# Designing a minibinder for an archaeal methyltransferase domain protein

The target is a methyltransferase domain-containing protein from Archaea.

Target sequence: MEMNPLEQYPHHKEILTNLFERVDTEKEYTILDAGSGKTSLYFLTTHFPHSVISAIVYPGDTRKIESIRRHVHASNFSLRELDIQELEPERSFDIVLAHLLLGEAAKFGGNTFENVLHALFKIRTRYLVIVDVLDDPEVKYGMLLRSIAETGTAEHVVSVEKYVGFLILKER

Starting binder: MKKKISSKEISEMVDALIDLLENPDDGDFMDFIKEFGFSNDEIAKVLSIFVRVAKQSGGDDEEFREEAEKKLQEYFDEQ

In silico complex, binder last:
């Protein structure tokens, strides 16, 4: 049998498992996979079998869409091509996961990192989970940390290899 | 872990954290953390303390410094 996405990326498996260990996986949640990919979506669909997962991928990212379709075979998700800045403001979720989203946004240049960061923190959700790379200077951790402090609490912080993850309980 | 962090090193850490609060588009924080040779567990704890104290201080640098130095010193003393 070929390795699944979590077995292929053991550090991502470790950090996601640790961050979500405090969340009851048997409950029914509405979950957003913001900036979805095969690893995050495989984790969510297998870890939360009773939840409904909305996965969004940046418009035109056909390689990521193909990668998801190839590796994620669950029935509890829907996939949209959507810029997170265009997400309907009335939508709310129990959990939002942003796995490598901010690092990807930083590579676009201009104000993209800041715009994606602000869009992410505006989403109505109880929990916001962020995982990103430590050693990318274009990921502006000062802005991220201030956004966390202004909107909620970091209930859990985990670092594995070159990654850091935050489980944020949103207050607003 | 055998290394004992001095109060001078704690102050330098807090200076870097205040700089990040005041200049949040500065990407140097992670490089500064690496310069102290933090383990992954130490990075996670420092960031957790930073977020908590930033929330409590509400943008007041002097309150941030006092509380951050206290919590960081307590953490590293327990290591």
């Amino acid at each position: 049998m070929e390795m699944n996405p979590l077995e292929q990326y053991p550090h991502h498996k470790e950090i996601l498992t640790n961050l979500f260990e405090r969340v009851d996986t048997e409950k029914e949640y509405t979950i957003l996979d913001a900036g979805s990919g095969k690893t995050s979506l495989y984790f969510l669909t297998t870890h939360f079998p009773h939840s409904v997962i909305s996965a969004i991928v940046y418009p035109g990212d056909t390689r990521k869409i193909e990668s998801i379709r190839r590796h994620v075979h669950a029935s509890n998700f829907s996939l949209r091509e959507l810029d997170i800045q265009e997400l309907e403001p009335e939508r709310s979720f129990d959990i939002v996961l942003a796995h490598l989203l901010l690092g990807e946004a930083a590579k676009f240049g201009g104000n993209t990192f800041e715009n994606v960061l602000h869009a992410l923190f505006k989403i109505r959700t109880r929990y916001l989970v962020i995982v990103d790379v430590l050693d990318d200077p274009e990921v502006k951790y000062g802005m991220l940390l201030r956004s966390i402090a202004e909107t909620g609490t970091a209930e859990h912080v985990v670092s594995v290899e070159k990654y850091v993850g935050f489980l944020i309980l949103k207050e607003r | 872990m055998k290394k004992k962090i001095s109060s001078k090193e704690i102050s330098e850490m807090v200076d870097a954290l205040i700089d990040l609060l005041e200049n949040p588009d500065d990407g140097d924080f992670m490089d500064f953390i690496k310069e102290f040779g933090f383990s992954n567990d130490e990075i996670a704890k420092v960031l957790s303390i930073f977020v908590r104290v930033a929330k409590q201080s509400g943008g007041d640098d002097e309150e941030f410094r006092e509380e951050a130095e206290k919590k960081l010193q307590e953490y590293f003393d327990e290591q």

All structures and binding outcomes here come from computation, and none has been measured.

## 1. P24S, L47V and V51L

The binder's loop residue P24 touches target G142 and M143. On binder helix 3, L47 meets target L145 and F166, while V51 sits among L145, I148, A149 and A154.

This design ranks lower than the start and is dropped. S24 keeps proline's contacts, V47 trades its partners for target V157, and L51 exchanges A149 for F166. Shortening residue 47 probably uncovers hydrophobic surface, though the mutations' effects cannot be separated.

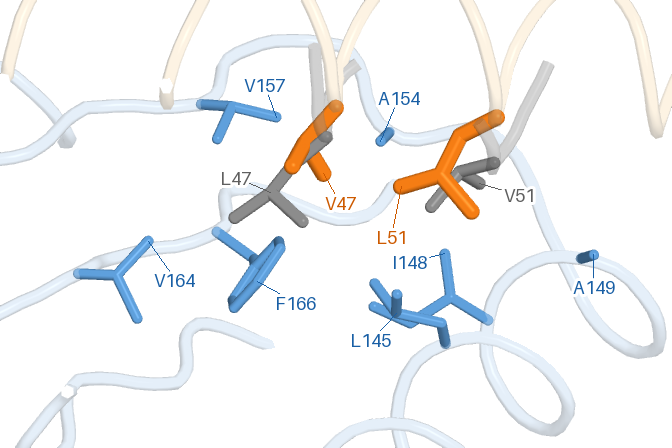
V51L and L47V near target L145, V157 and F166, with old side chains gray, new ones orange and target residues blue. These views use one predicted model apiece and draw its polar contacts as dashes; the text goes by what most predictions agree on, which may be fewer bonds.

## 2. L20E and D25E

L20, on binder helix 1, rests against target G142, and the loop residue D25 grazes target K140 and M143.

The ranking is essentially unchanged, so the start is retained. E20 hydrogen-bonds to the backbone of target Y141 and G142. The cost of stripping water from a carboxylate may cancel what those bonds offer.

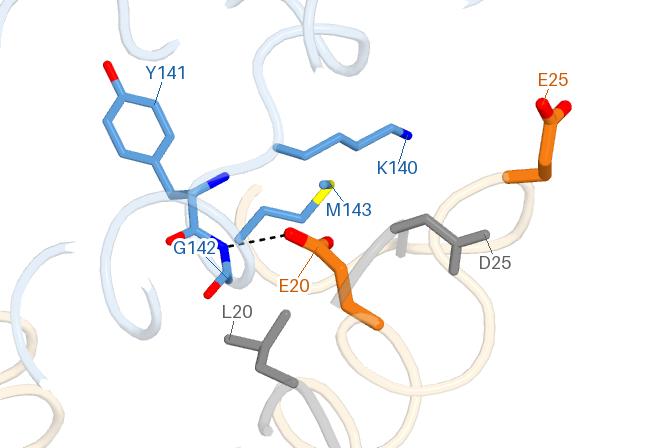
L20E and D25E beside target K140, Y141, G142 and M143.

## 3. V51D, A54I and K55G

On binder helix 3, V51 occupies the hydrophobic patch around target L145, and A54 skims A149. K55 lies along target A149, G152 and T153, hydrogen-bonding to the G152 backbone and forming a salt bridge with E171.

The result ranks far lower than the start. I54 reaches A149, but G55 has no lasting contact, and D51 keeps only A154, adding a hydrogen bond to its backbone. Placing a charge among nonpolar groups and removing the lysine are both plausible costs.

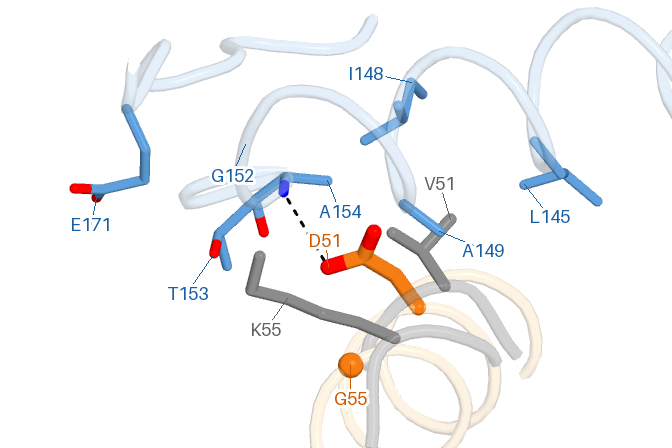
V51D and K55G with target L145, A154, G152 and E171.

## 4. L21I, M30F and V51L

Binder L21, on helix 1, hydrogen-bonds through its backbone to target R146. M30, on helix 2, touches target L134, and V51 faces the L145 patch.

Against the start, this ranks lower. I21 adds contact with target L145 and R146, F30 moves to D135, and L51 again swaps A149 for F166. Both designs containing L51 fall behind, suggesting that leucine's shape fits poorly, although neither tests it alone.

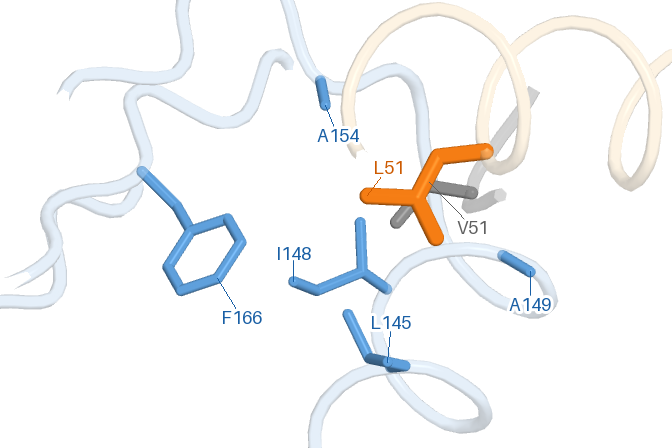
V51L among target L145, I148, A149, A154 and F166.

## 5. D25E and A44V

Binder D25 lightly brushes target K140 and M143. A44, on helix 3, sets its methyl group against a target strand at V157 and V158.

The pair ranks far lower than the start. E25 touches M143 and V44 extends to target S159, while binder N40 loses its hydrogen bond to S159 and binder I43 loses contact there. Since D25E is tolerated in design 2, valine is the likelier cause, perhaps wedging the helix away from the strand.

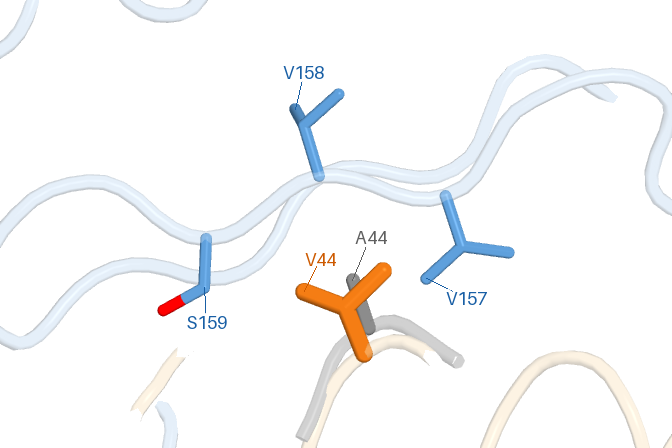
A44V against target V157, V158 and S159.

## 6. L20Y and L21M

On binder helix 1, L20 contacts target G142, and the L21 backbone bonds to target R146.

These mutations put the design far lower than the start. Y20 gains target Y141, and M21 lies against L145 and R146. However, binder N40, I43 and L47 lose contact with target V160, S159 and F166, respectively. Extra reach on helix 1 may unseat helix 3.

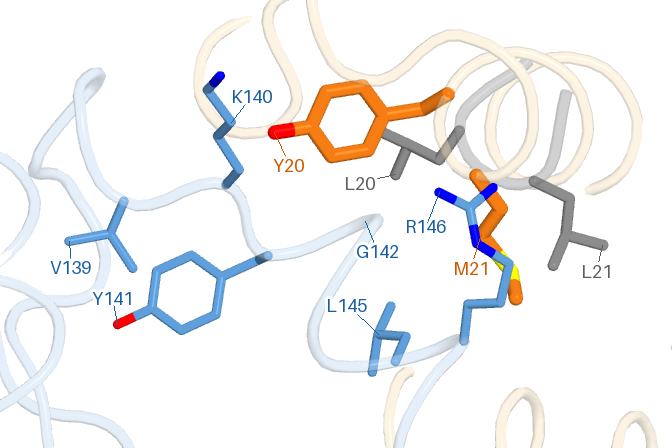
L20Y and L21M near target Y141, G142, L145 and R146.

## 7. L17M and V51I

L17, on binder helix 1, makes no consistent contact with the target. V51 touches target L145, I148, A149 and A154.

This design ranks higher and becomes the best design so far, carrying both mutations forward. M17 reaches L145, while I51 keeps all of valine's partners and adds F166. Isoleucine, unlike leucine, preserves valine's branching next to the backbone, which may let it fill more space without leaving A149. Either mutation could supply the gain.

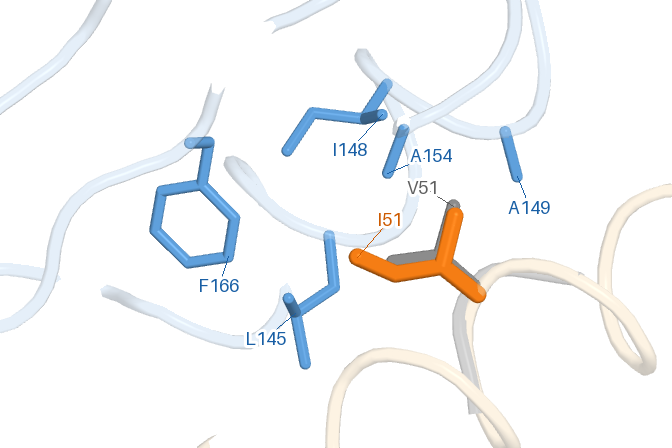
V51I surrounded by target L145, I148, A149, A154 and F166.

## 8. I43Y, A44I and K55E

In design 7, binder I43 touches target L134 and S159, A44 meets V157 and V158, and K55 engages A149, G152 and E171.

The new design ranks far lower. Its placement on the target is too uncertain to give contacts. Crowding at the strand and repulsion between binder E55 and target E171 are reasonable guesses.

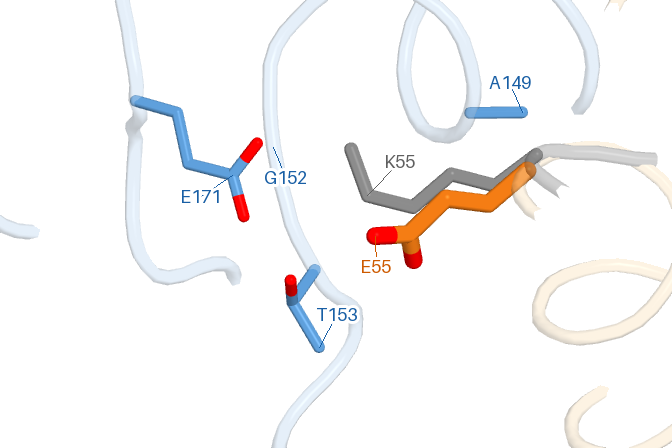
K55E, overlaid on the earlier design's pose, near target A149, G152 and E171.

## 9. L20I, L21S and A44K

Binder L20 just grazes target G142, while L21 rests on it and bonds to R146. A44 faces target V157 and V158.

Compared with design 7, this ranks far lower. I20 and S21 make only faint contact, K44 loses V158, and binder D25 loses a salt bridge to target K140. Lysine may be too large for its site, and serine may loosen the contact made by helix 1.

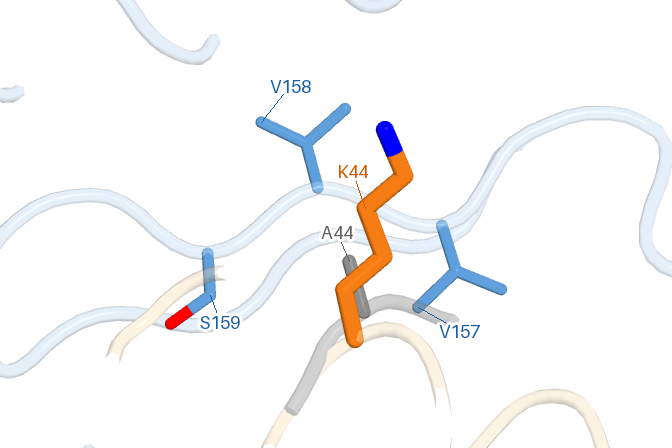
A44K beside target V157, V158 and S159.

## 10. F29G, A44Y and I51Q

F29, on binder helix 2, covers target L134 and Y141. A44 adjoins the target strand, and I51 fills the L145 patch.

The combination ranks far lower than design 7, and no reliable arrangement of the complex emerges. Each mutation could hurt: glycine removes an aromatic ring, tyrosine adds bulk at a close approach, and glutamine brings a polar amide to a hydrophobic surface.

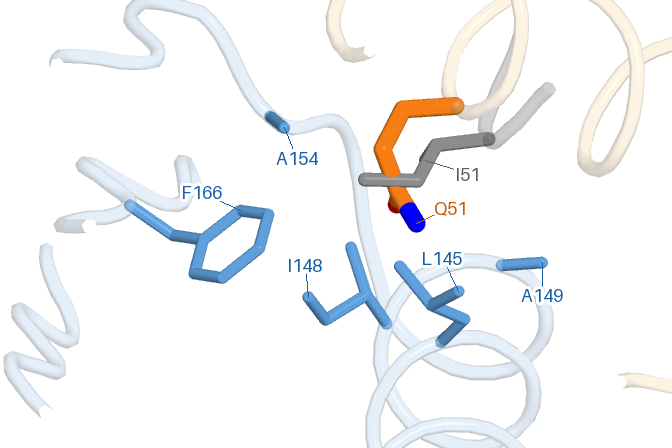
I51Q with target L145, I148, A149, A154 and F166.

## 11. S48T and V53S

On binder helix 3, S48 only skims target V157, and V53 has no regular target partner.

This design ranks about level with design 7, which stays in place. T48 still skims V157, and S53 remains uninvolved. Although some neighboring contacts shift, these positions seem peripheral enough to accept modest changes.

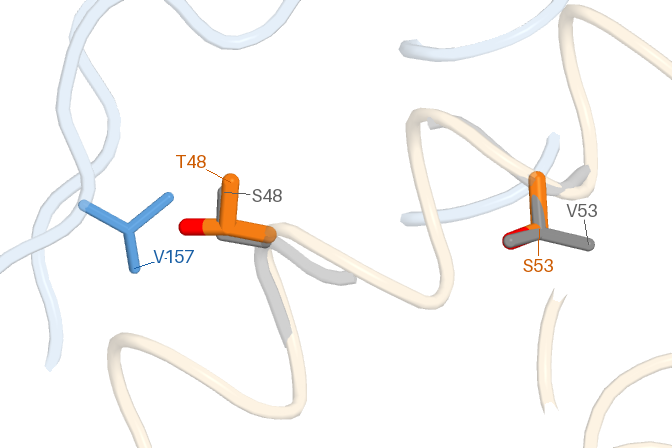
S48T and V53S shown with target V157.

## 12. A44P, L47W and A54G

Along binder helix 3, A44 touches target V157 and V158, L47 meets L145 and F166, and A54 brushes A149.

The ranking comes out far lower than that of design 7. W47 adds target L134, Y141 and V164, and P44 adds S159, but binder N40 now bonds to S159 through its backbone instead of its side chain. Proline and glycine both tend to destabilize helices, and tryptophan may crowd the interface despite its wider reach.

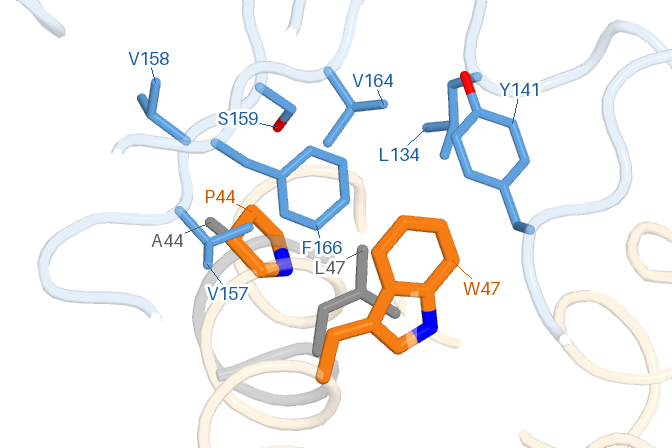
L47W and A44P near target L134, Y141, V157, S159 and F166.

## 13. D25Y and A44V

Binder D25 forms a salt bridge with target K140 but also lies near the like-charged E114. A44 sits against target V157 and V158.

This pair ranks far lower than the best design so far. Y25 hydrogen-bonds to E114 and touches M143, giving up the salt bridge. As in design 5, V44 reaches target S159 while binder I43 and N40 lose strand contacts. The repetition strengthens the inference that valine is too bulky here.

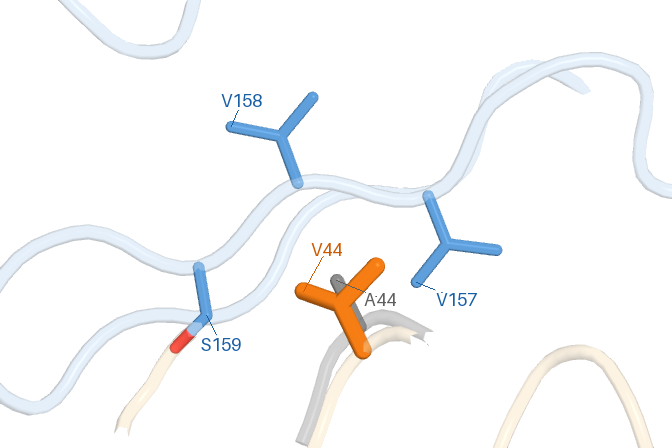
A44V next to target V157, V158 and S159.

## 14. L20H and S48M

Binder L20 and S48 make only glancing contact, with target G142 and V157 respectively.

Together the mutations rank lower than design 7. H20 hydrogen-bonds to the G142 backbone, and M48 lies across target H156 and V157. Meanwhile, binder F29 leaves target L134 and Y141, a hydrophobic loss that may outweigh the new contacts.

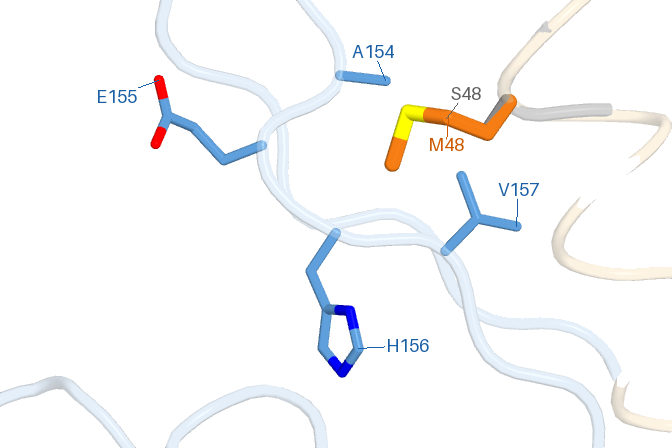
S48M alongside target H156 and V157.

## 15. G27T, M30G and A54I

Binder G27 lies in a loop without a stable target contact. M30 touches target D135, and A54 scarcely reaches A149.

This design ranks higher than design 7, and all three mutations pass into the new best design so far. T27 stays clear of the target and G30 only grazes it. I54 settles against target L145 and A149, and binder K55 gains a hydrogen bond to the A149 backbone. Broader hydrophobic coverage is a likely benefit, though the other mutations may contribute. A54I also appears in design 3, where its companions probably mask any advantage.

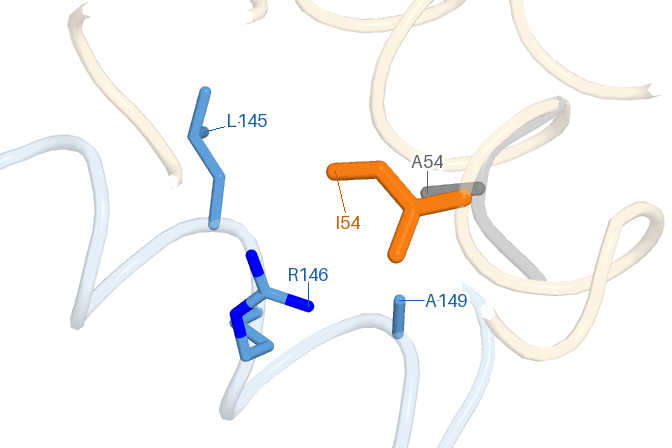
A54I near target L145, R146 and A149.

## 16. E22R, I43N and I51V

E22, on binder helix 1, brushes target R146. I43 contacts target L134, and I51 spans the L145 patch.

The design ranks lower than design 15. R22 remains marginal, N43 hardly reaches L134, and V51 gives up target A154 and F166. Reduced hydrophobic contact probably outweighs a new salt bridge between binder K34 and target D135.

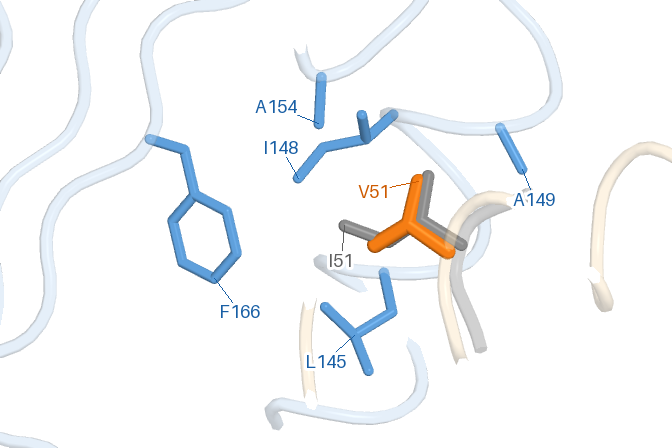
I51V with target L145, I148, A149, A154 and F166.

## 17. I33V and K34S

On binder helix 2, I33 leans on target L134, while K34 has no persistent target contact.

There is little change in rank from design 15, and the mutations are not kept. V33 still reaches L134 and S34 stays free, which likely explains the tolerance.

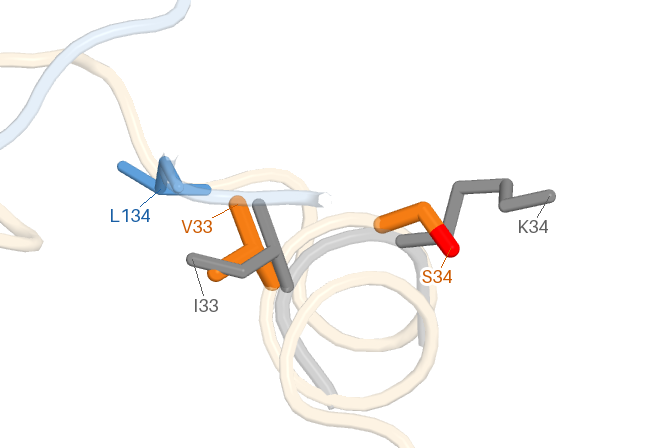
I33V and K34S shown with target L134.

## The final design

Design 15 is the overall best and ranks far higher than the start in predicted binding. It carries L17M, G27T, M30G, V51I and A54I.

Final sequence: MKKKISSKEISEMVDAMIDLLENPDDTDFGDFIKEFGFSNDEIAKVLSIFIRVIKQSGGDDEEFREEAEKKLQEYFDEQ

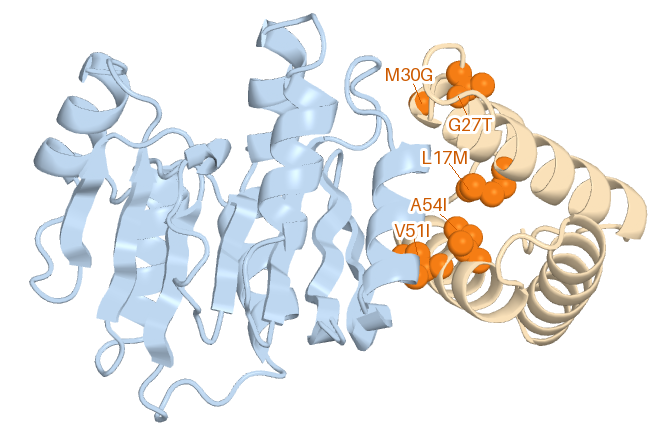
The final complex, with the target pale blue, the binder pale orange and side chains that differ from the start as orange spheres.

## What this target wants from a binder

The predictions favor hydrophobic coverage of target L145, I148, A149, A154 and F166, supplied by binder L47, I51 and I54 on helix 3, with help from M17. Isoleucine looks best at 51, where designs with leucine, aspartate, glutamine or a return to valine all rank lower. Binder F29, I33 and I43 provide further nonpolar contact around target L134.

They also favor a small alanine at binder position 44, leaving N40 placed to hydrogen-bond with target S159 and the E161 backbone. Every design replacing A44 ranks far lower. At 55, they favor lysine, which pairs with target E171 and bonds to the nearby backbone.

The changes to avoid are added bulk at 44, polar groups in the hydrophobic patches, loss of the positive charge at 55 and helix-breaking residues in helix 3. Extra contacts from peripheral positions such as 20 and 48 bring no predicted gain in the combinations tried. Because every design combines mutations, these preferences remain inferences from patterns across designs.